# Mutating a nanobody against a RelE/ParE family toxin

The target is a type II toxin-antitoxin system RelE/ParE family toxin from Pseudomonadota.

Target sequence: MWTQGGRRGCRPTKSCAAFANASPPPRRPVRISVSSEAQADFDAALDWYLGELAFDAADRFADAFERALTQLQSFPEMGSIGRYRTRVFILPTFPYSLIYRVSPDSVRIIALAHHARRPGYWAGRR

Starting nanobody, numbered sequentially along the chain: QLQLVESGGGLVQAGGSLRLSCTASGSTKMMGWFRQGPGKEREFVAVILGGDRVIYYVDSVKGRFTISRDNAKNTLYLQMNSLKSEDTAVYYCAANSPRSPPRAYWGKGTRVTVSS

All structures and binding effects described here are computed, not measured.

## Step 1: Leu49Val/Val54Leu/Ala95Pro

Against the starting design, Leu49Val/Val54Leu/Ala95Pro is predicted to bind worse. The binder's Leu49 originally rests on target Ala58, Asp59 and Ala62, Val54 meets target Ala62 and Glu66, and Ala95 grazes target Phe55. The variant has no reliable binding geometry, so the cause is unclear. The start remains the working design.

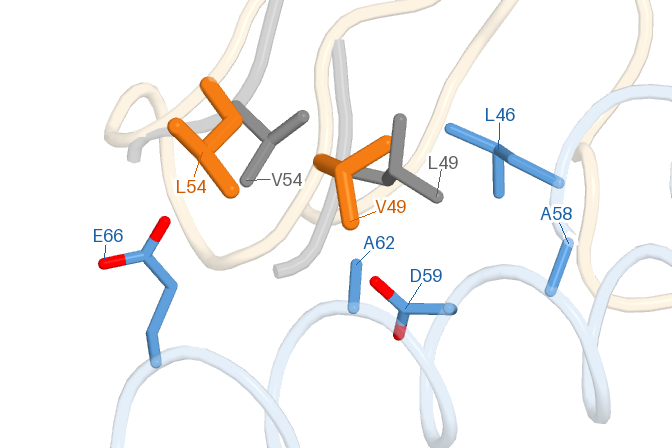
Leu49Val and Val54Leu overlaid on the earlier pose, with old side chains in gray, new ones in orange and target residues, including Ala58, Ala62 and Glu66, in blue. The close-ups each come from a single predicted structure, whose polar contacts are dashed; the description keeps to bonds found in a majority of the models.

## Step 2: Lys29Tyr

When introduced into the working design, Lys29Tyr impairs predicted binding. Lys29 forms a salt bridge with target Asp59, which neutral tyrosine cannot reproduce. The variant cannot be placed with confidence, but the lost charge pairing is a likely cause.

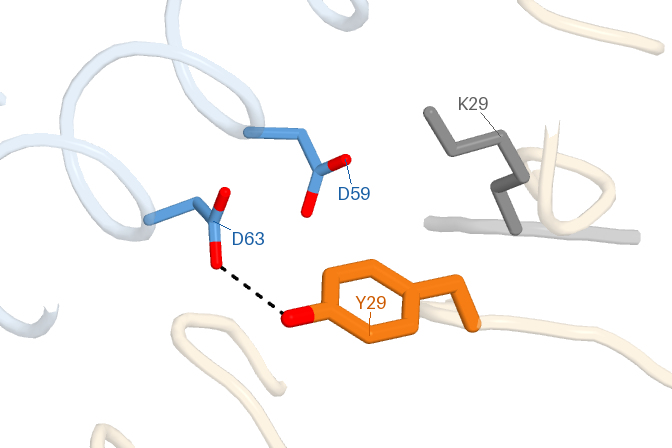
Lys29Tyr beside target Asp59 and Asp63.

## Step 3: Tyr56Asn

If the binder acquires Tyr56Asn, the complex is expected to be less stable. Tyr56 lies against target Asp43, Leu46, Asp47 and Leu50, hydrogen-bonding to Asp47 and the backbone of Asp43. Asparagine is probably too short and polar to cover this stretch of helix, though its placement is uncertain.

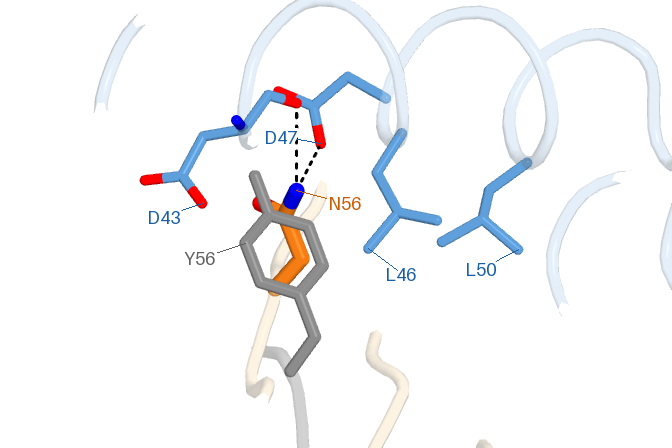
Tyr56Asn with target Asp43, Leu46, Asp47 and Leu50.

## Step 4: Ala104Asp

The binder bearing Ala104Asp is predicted to outperform the working design. Both side chains touch target Phe55, but elsewhere the binder's Asn96 gains a hydrogen bond to target Asp56. The benefit may therefore be indirect, through the way the binder's loop settles. Asp104 is carried forward.

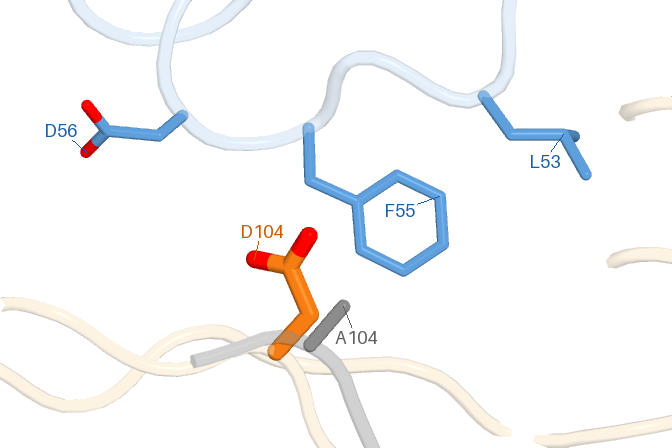
Ala104Asp near target Leu53, Phe55 and Asp56.

## Step 5: Val54Leu/Asn96Gln/Tyr105Asn

Compared with the working design, Val54Leu/Asn96Gln/Tyr105Asn comes out far worse in predicted binding. Longer side chains could upset Val54's fit on target Ala62 and Glu66, or Asn96's new bond to target Asp56. Tyr105 only brushes target Phe55. No dependable pose emerges, and the three effects cannot be separated.

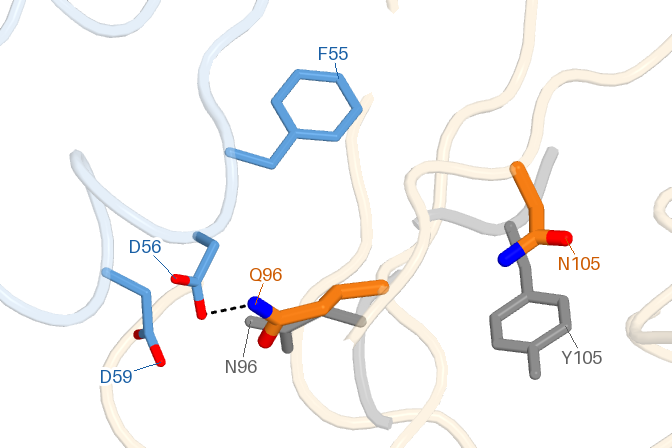
Asn96Gln and Tyr105Asn with target Phe55, Asp56 and Asp59.

## Step 6: Val54Leu/Asn96Arg

Introducing Val54Leu/Asn96Arg severely impairs modelled binding. Arginine looks like a natural partner for target Asp56, which Asn96 hydrogen-bonds to, yet the variant finds no convincing position. Either arginine's bulk or leucine's different branching could be responsible.

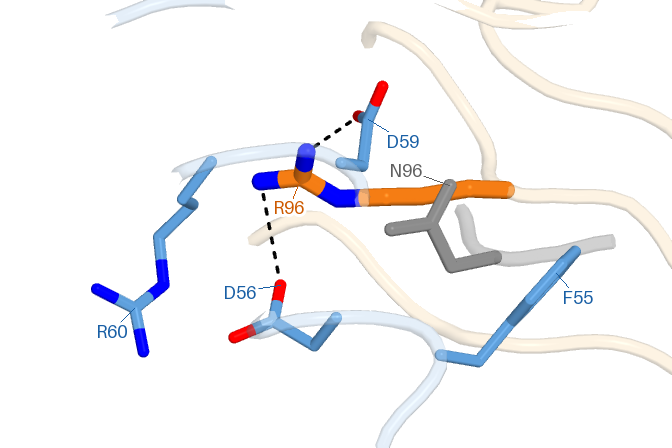
Asn96Arg near target Phe55, Asp56, Asp59 and Arg60.

## Step 7: Lys29Arg/Val54Ile

With Lys29Arg/Val54Ile, the complex is expected to be more stable. Arg29 forms salt bridges with target Asp59 and Asp63, where lysine reaches only Asp59. Its broad charged tip seems suited to acids one helical turn apart. Ile54 keeps valine's contacts and adds target Phe42. Either mutation may supply the gain, and both join the working design.

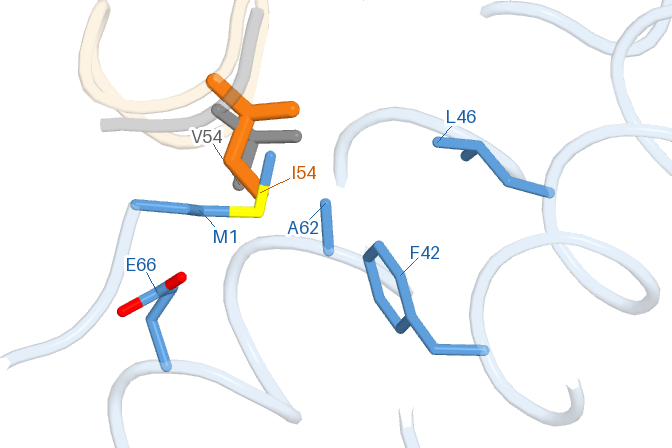
Val54Ile among target Phe42, Leu46, Ala62 and Glu66.

## Step 8: Arg29Trp/Arg53Lys/Asp104Glu

The binder carrying Arg29Trp/Arg53Lys/Asp104Glu is predicted to fall far short of the working design. Tryptophan cannot replace Arg29's salt bridges. The other mutations keep their charges but alter the binder's reach toward target Asp63 and Phe55. The new contacts are unresolved, so the missing charge is only a suspect.

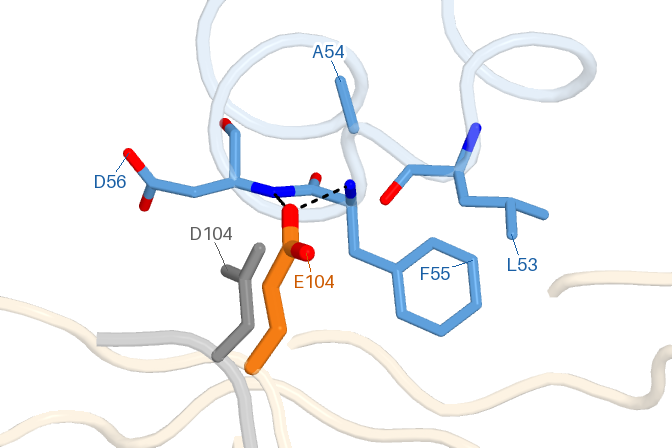
Asp104Glu beside target Leu53, Ala54, Phe55 and Asp56.

## Step 9: Arg29His/Leu49Phe/Ile54Leu

Set against the working design, Arg29His/Leu49Phe/Ile54Leu gives much worse predicted binding. Histidine, shorter and mostly neutral, is unlikely to bridge target Asp59 and Asp63. The other mutations reshape two side chains that share target Ala62 and may crowd it, although there is no trustworthy pose to confirm this.

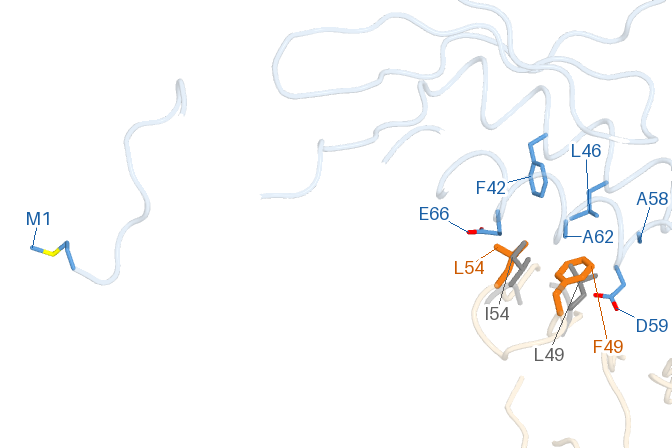
Leu49Phe and Ile54Leu with target Phe42, Asp59, Ala62 and Glu66.

## Step 10: Asn96Arg/Asp104Ser

In this binder, Asn96Arg/Asp104Ser sharply weakens computed binding. The working design's Asn96 now hydrogen-bonds to target Asp56 and Asp59, while Asp104 leans on target Phe55. Serine would remove a negative charge near Asp56, but the pair may disrupt the loop's polar network. How the variant sits is uncertain.

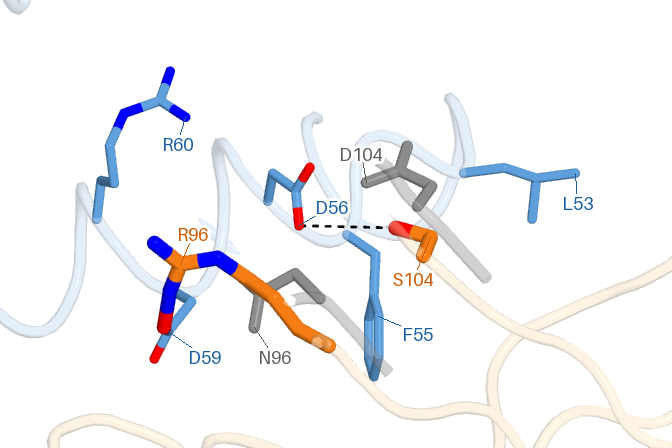
Asn96Arg and Asp104Ser near target Phe55, Asp56 and Asp59.

## Step 11: Gly50Tyr

Should the binder acquire Gly50Tyr, the complex is predicted to be far less stable. Gly50 hydrogen-bonds through its backbone to target Asp59. Tyrosine trades that bond for contact with target Asp63 and Glu66, and the binder's Ile54 loses target Ala62, although Leu49 gains target Leu46. Having no side chain probably lets glycine sit close to the helix.

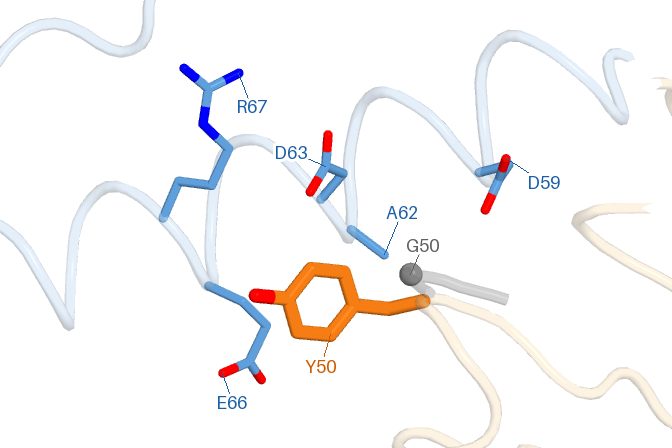
Gly50Tyr with target Asp59, Ala62, Asp63 and Glu66.

## Step 12: Gly50Gln/Pro102Phe

The binder with Gly50Gln/Pro102Phe is predicted to underperform the working design by a wide margin. Gln50 keeps the backbone bond to target Asp59 and bonds further to it, while Phe102 swaps proline's packing on target Asp56 for a backbone hydrogen bond. The binder's Ile54 again loses target Ala62, but the contacts mostly look like gains and do not explain the drop.

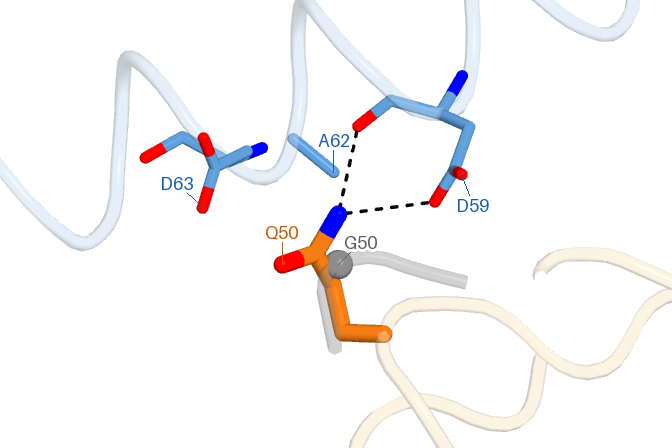
Gly50Gln beside target Asp59, Ala62 and Asp63.

## Step 13: Met30Ser/Ile54Val/Pro102Gly

Relative to the working design, Met30Ser/Ile54Val/Pro102Gly is predicted to bind better. Ser30 preserves methionine's contacts with target Phe55 and Asp59 and adds a hydrogen bond to Asp59. Gly102 bonds through its backbone to target Asp56, and the binder's Asp104 no longer sits close to that like charge, perhaps because the loop is more flexible. Val54 retains isoleucine's contacts, including target Phe42. All three mutations are kept, with their individual contributions unknown.

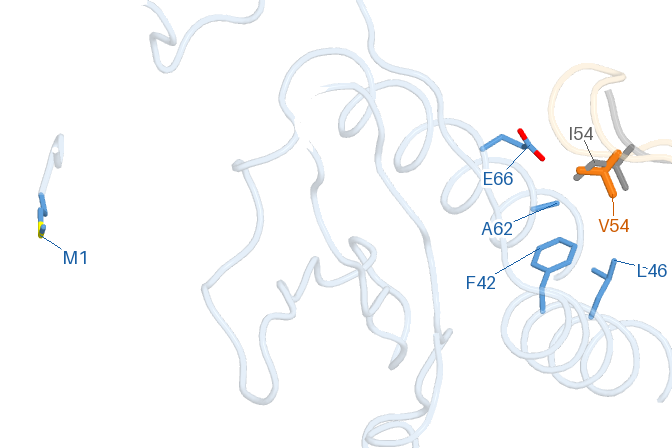
Ile54Val among target Phe42, Leu46, Ala62 and Glu66.

## Step 14: Arg29Phe/Leu49Phe/Asp104Glu

Adding Arg29Phe/Leu49Phe/Asp104Glu greatly impairs predicted binding. Phe29 only skims target Asp59, and arginine's salt bridges are gone. Phe49 picks up target Leu50 but gives up Leu46 and Ala62, while Glu104 loses the hydrogen bond to the backbone of target Phe55. Any of these losses could contribute.

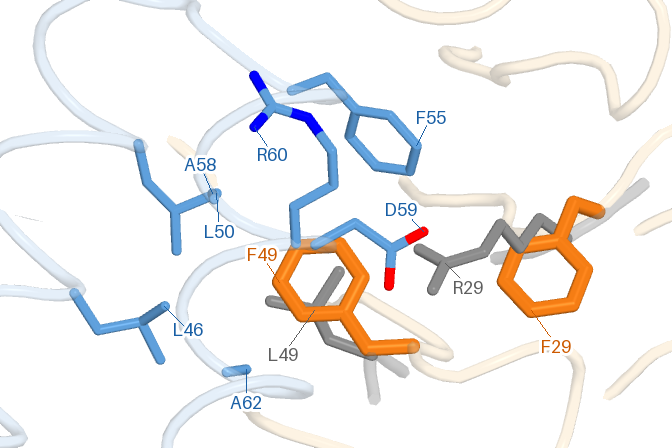
Leu49Phe and Arg29Phe with target Leu46, Leu50, Phe55, Asp59 and Ala62.

## Step 15: Ser30His/Arg53Lys/Tyr56Glu

Given Ser30His/Arg53Lys/Tyr56Glu, the complex is expected to be much less stable. Glutamate removes Tyr56's ring and would bring negative charge toward target Asp43 and Asp47. Ser30's bond to target Asp59 and Arg53's salt bridge to target Asp63 are also at risk. Without a reliable pose, these remain possibilities.

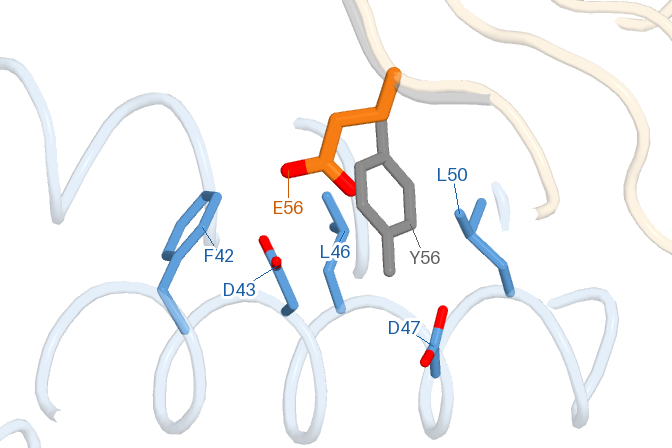
Tyr56Glu overlaid on the earlier pose, near target Asp43, Leu46, Asp47 and Leu50.

## Step 16: Ser30Arg/Gly50His/Ala94Met

The binder bearing Ser30Arg/Gly50His/Ala94Met trails the working design in modelled binding. Arg30 forms a salt bridge with target Asp56, and His50 adds hydrogen bonds to target Asp63 and Glu66. However, the binder shifts: Met94 lacks alanine's contact with target Phe55, and Phe34 cedes target Leu53 and Phe55 to the binder's Phe44. The polar gains may not repay this disturbed hydrophobic packing.

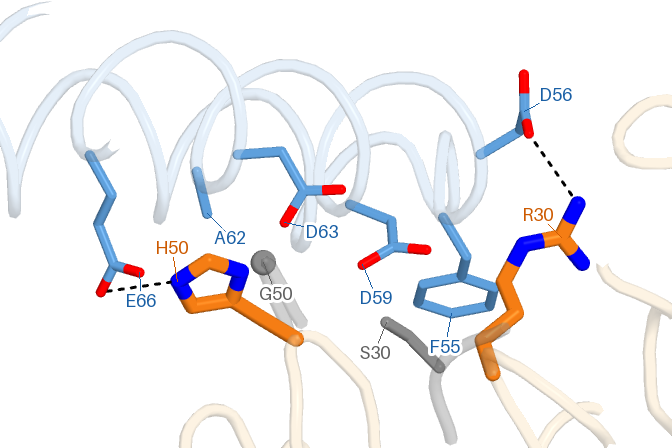
Gly50His and Ser30Arg with target Phe55, Asp56, Asp63 and Glu66.

## Step 17: Arg29Lys/Gly102Ala/Asp104Tyr

Next to the working design, Arg29Lys/Gly102Ala/Asp104Tyr is predicted to bind far worse. Lysine may miss target Asp63, as it does at the start. The larger residues at 102 and 104 could disturb the loop's hydrogen bonds to target Phe55 and Asp56, but the variant's placement is too uncertain to tell.

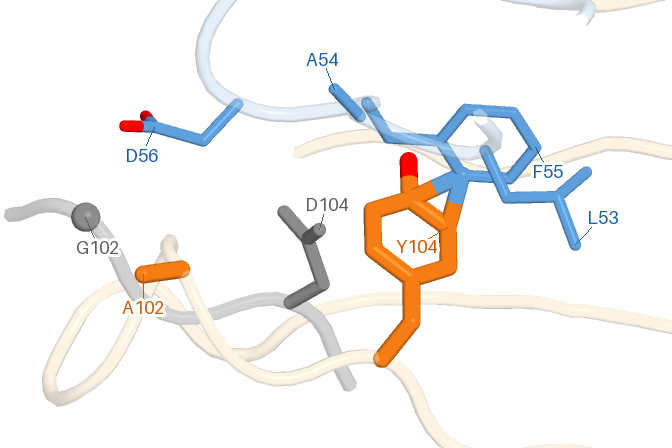
Asp104Tyr and Gly102Ala near target Leu53, Ala54, Phe55 and Asp56.

## Step 18: Asn96Arg/Arg103Gly

Once introduced, Asn96Arg/Arg103Gly weakens predicted binding. Arg96 turns asparagine's hydrogen bonds with target Asp56 and Asp59 into salt bridges, and Gly103 loses only a marginal contact with Asp56. Meanwhile, the binder's Ser30 leaves target Phe55, Asp104 loses its bond to that residue's backbone, and Leu49 leaves target Leu46. Arginine may unsettle its neighbours, or glycine may loosen the loop. Neither is kept.

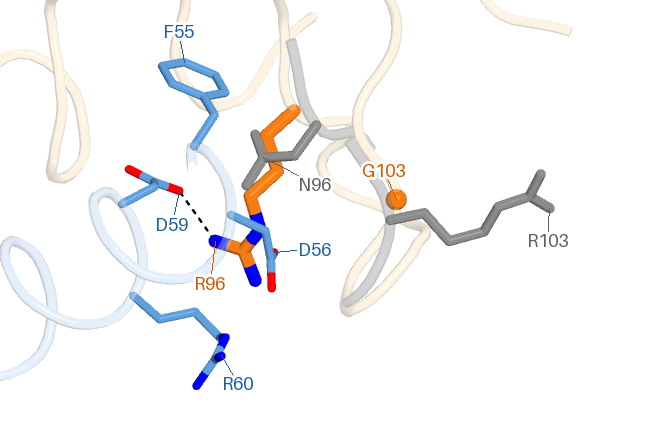
Asn96Arg and Arg103Gly with target Phe55, Asp56, Asp59 and Arg60.

## The final design: Lys29Arg/Met30Ser/Pro102Gly/Ala104Asp

The best design overall comes from step 13. It is predicted to bind far better than the start, with a confidently modelled interface.

Final sequence: QLQLVESGGGLVQAGGSLRLSCTASGSTRSMGWFRQGPGKEREFVAVILGGDRVIYYVDSVKGRFTISRDNAKNTLYLQMNSLKSEDTAVYYCAANSPRSPGRDYWGKGTRVTVSS

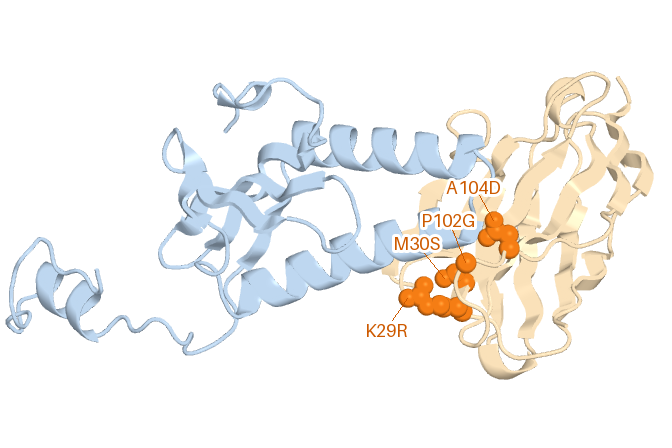
The whole final complex, with the target in pale blue, the binder in pale orange and side chains that differ from the start as orange spheres.

## What this target wants from a binder

The predictions favor well-fitted polar partners for the target's acidic Asp56, Asp59 and Asp63. On the binder, Arg29 and Arg53 supply salt bridges, while compact Ser30 and Asn96 and the backbones of Gly50 and Gly102 supply hydrogen bonds. Asp104 is favored over alanine despite its charge, and bonds to the target's backbone in the final model.

They also favor covering the target's hydrophobic Leu46, Leu50, Leu53 and Phe55, a job shared by the binder's Phe34, Phe44, Val47, Leu49, Ala94 and Trp106. Binder position 56 suits tyrosine, which both packs and hydrogen-bonds, and position 54 accepts valine or isoleucine.

Single mutations argue against losing the positive charge at binder position 29, shrinking Tyr56 or putting a bulky residue at 50. Leucine at 54, phenylalanine at 49 and arginine at 96 appear only in losing variants, though always alongside other mutations. Extra contacts alone do not ensure better predicted binding, especially when existing packing is lost.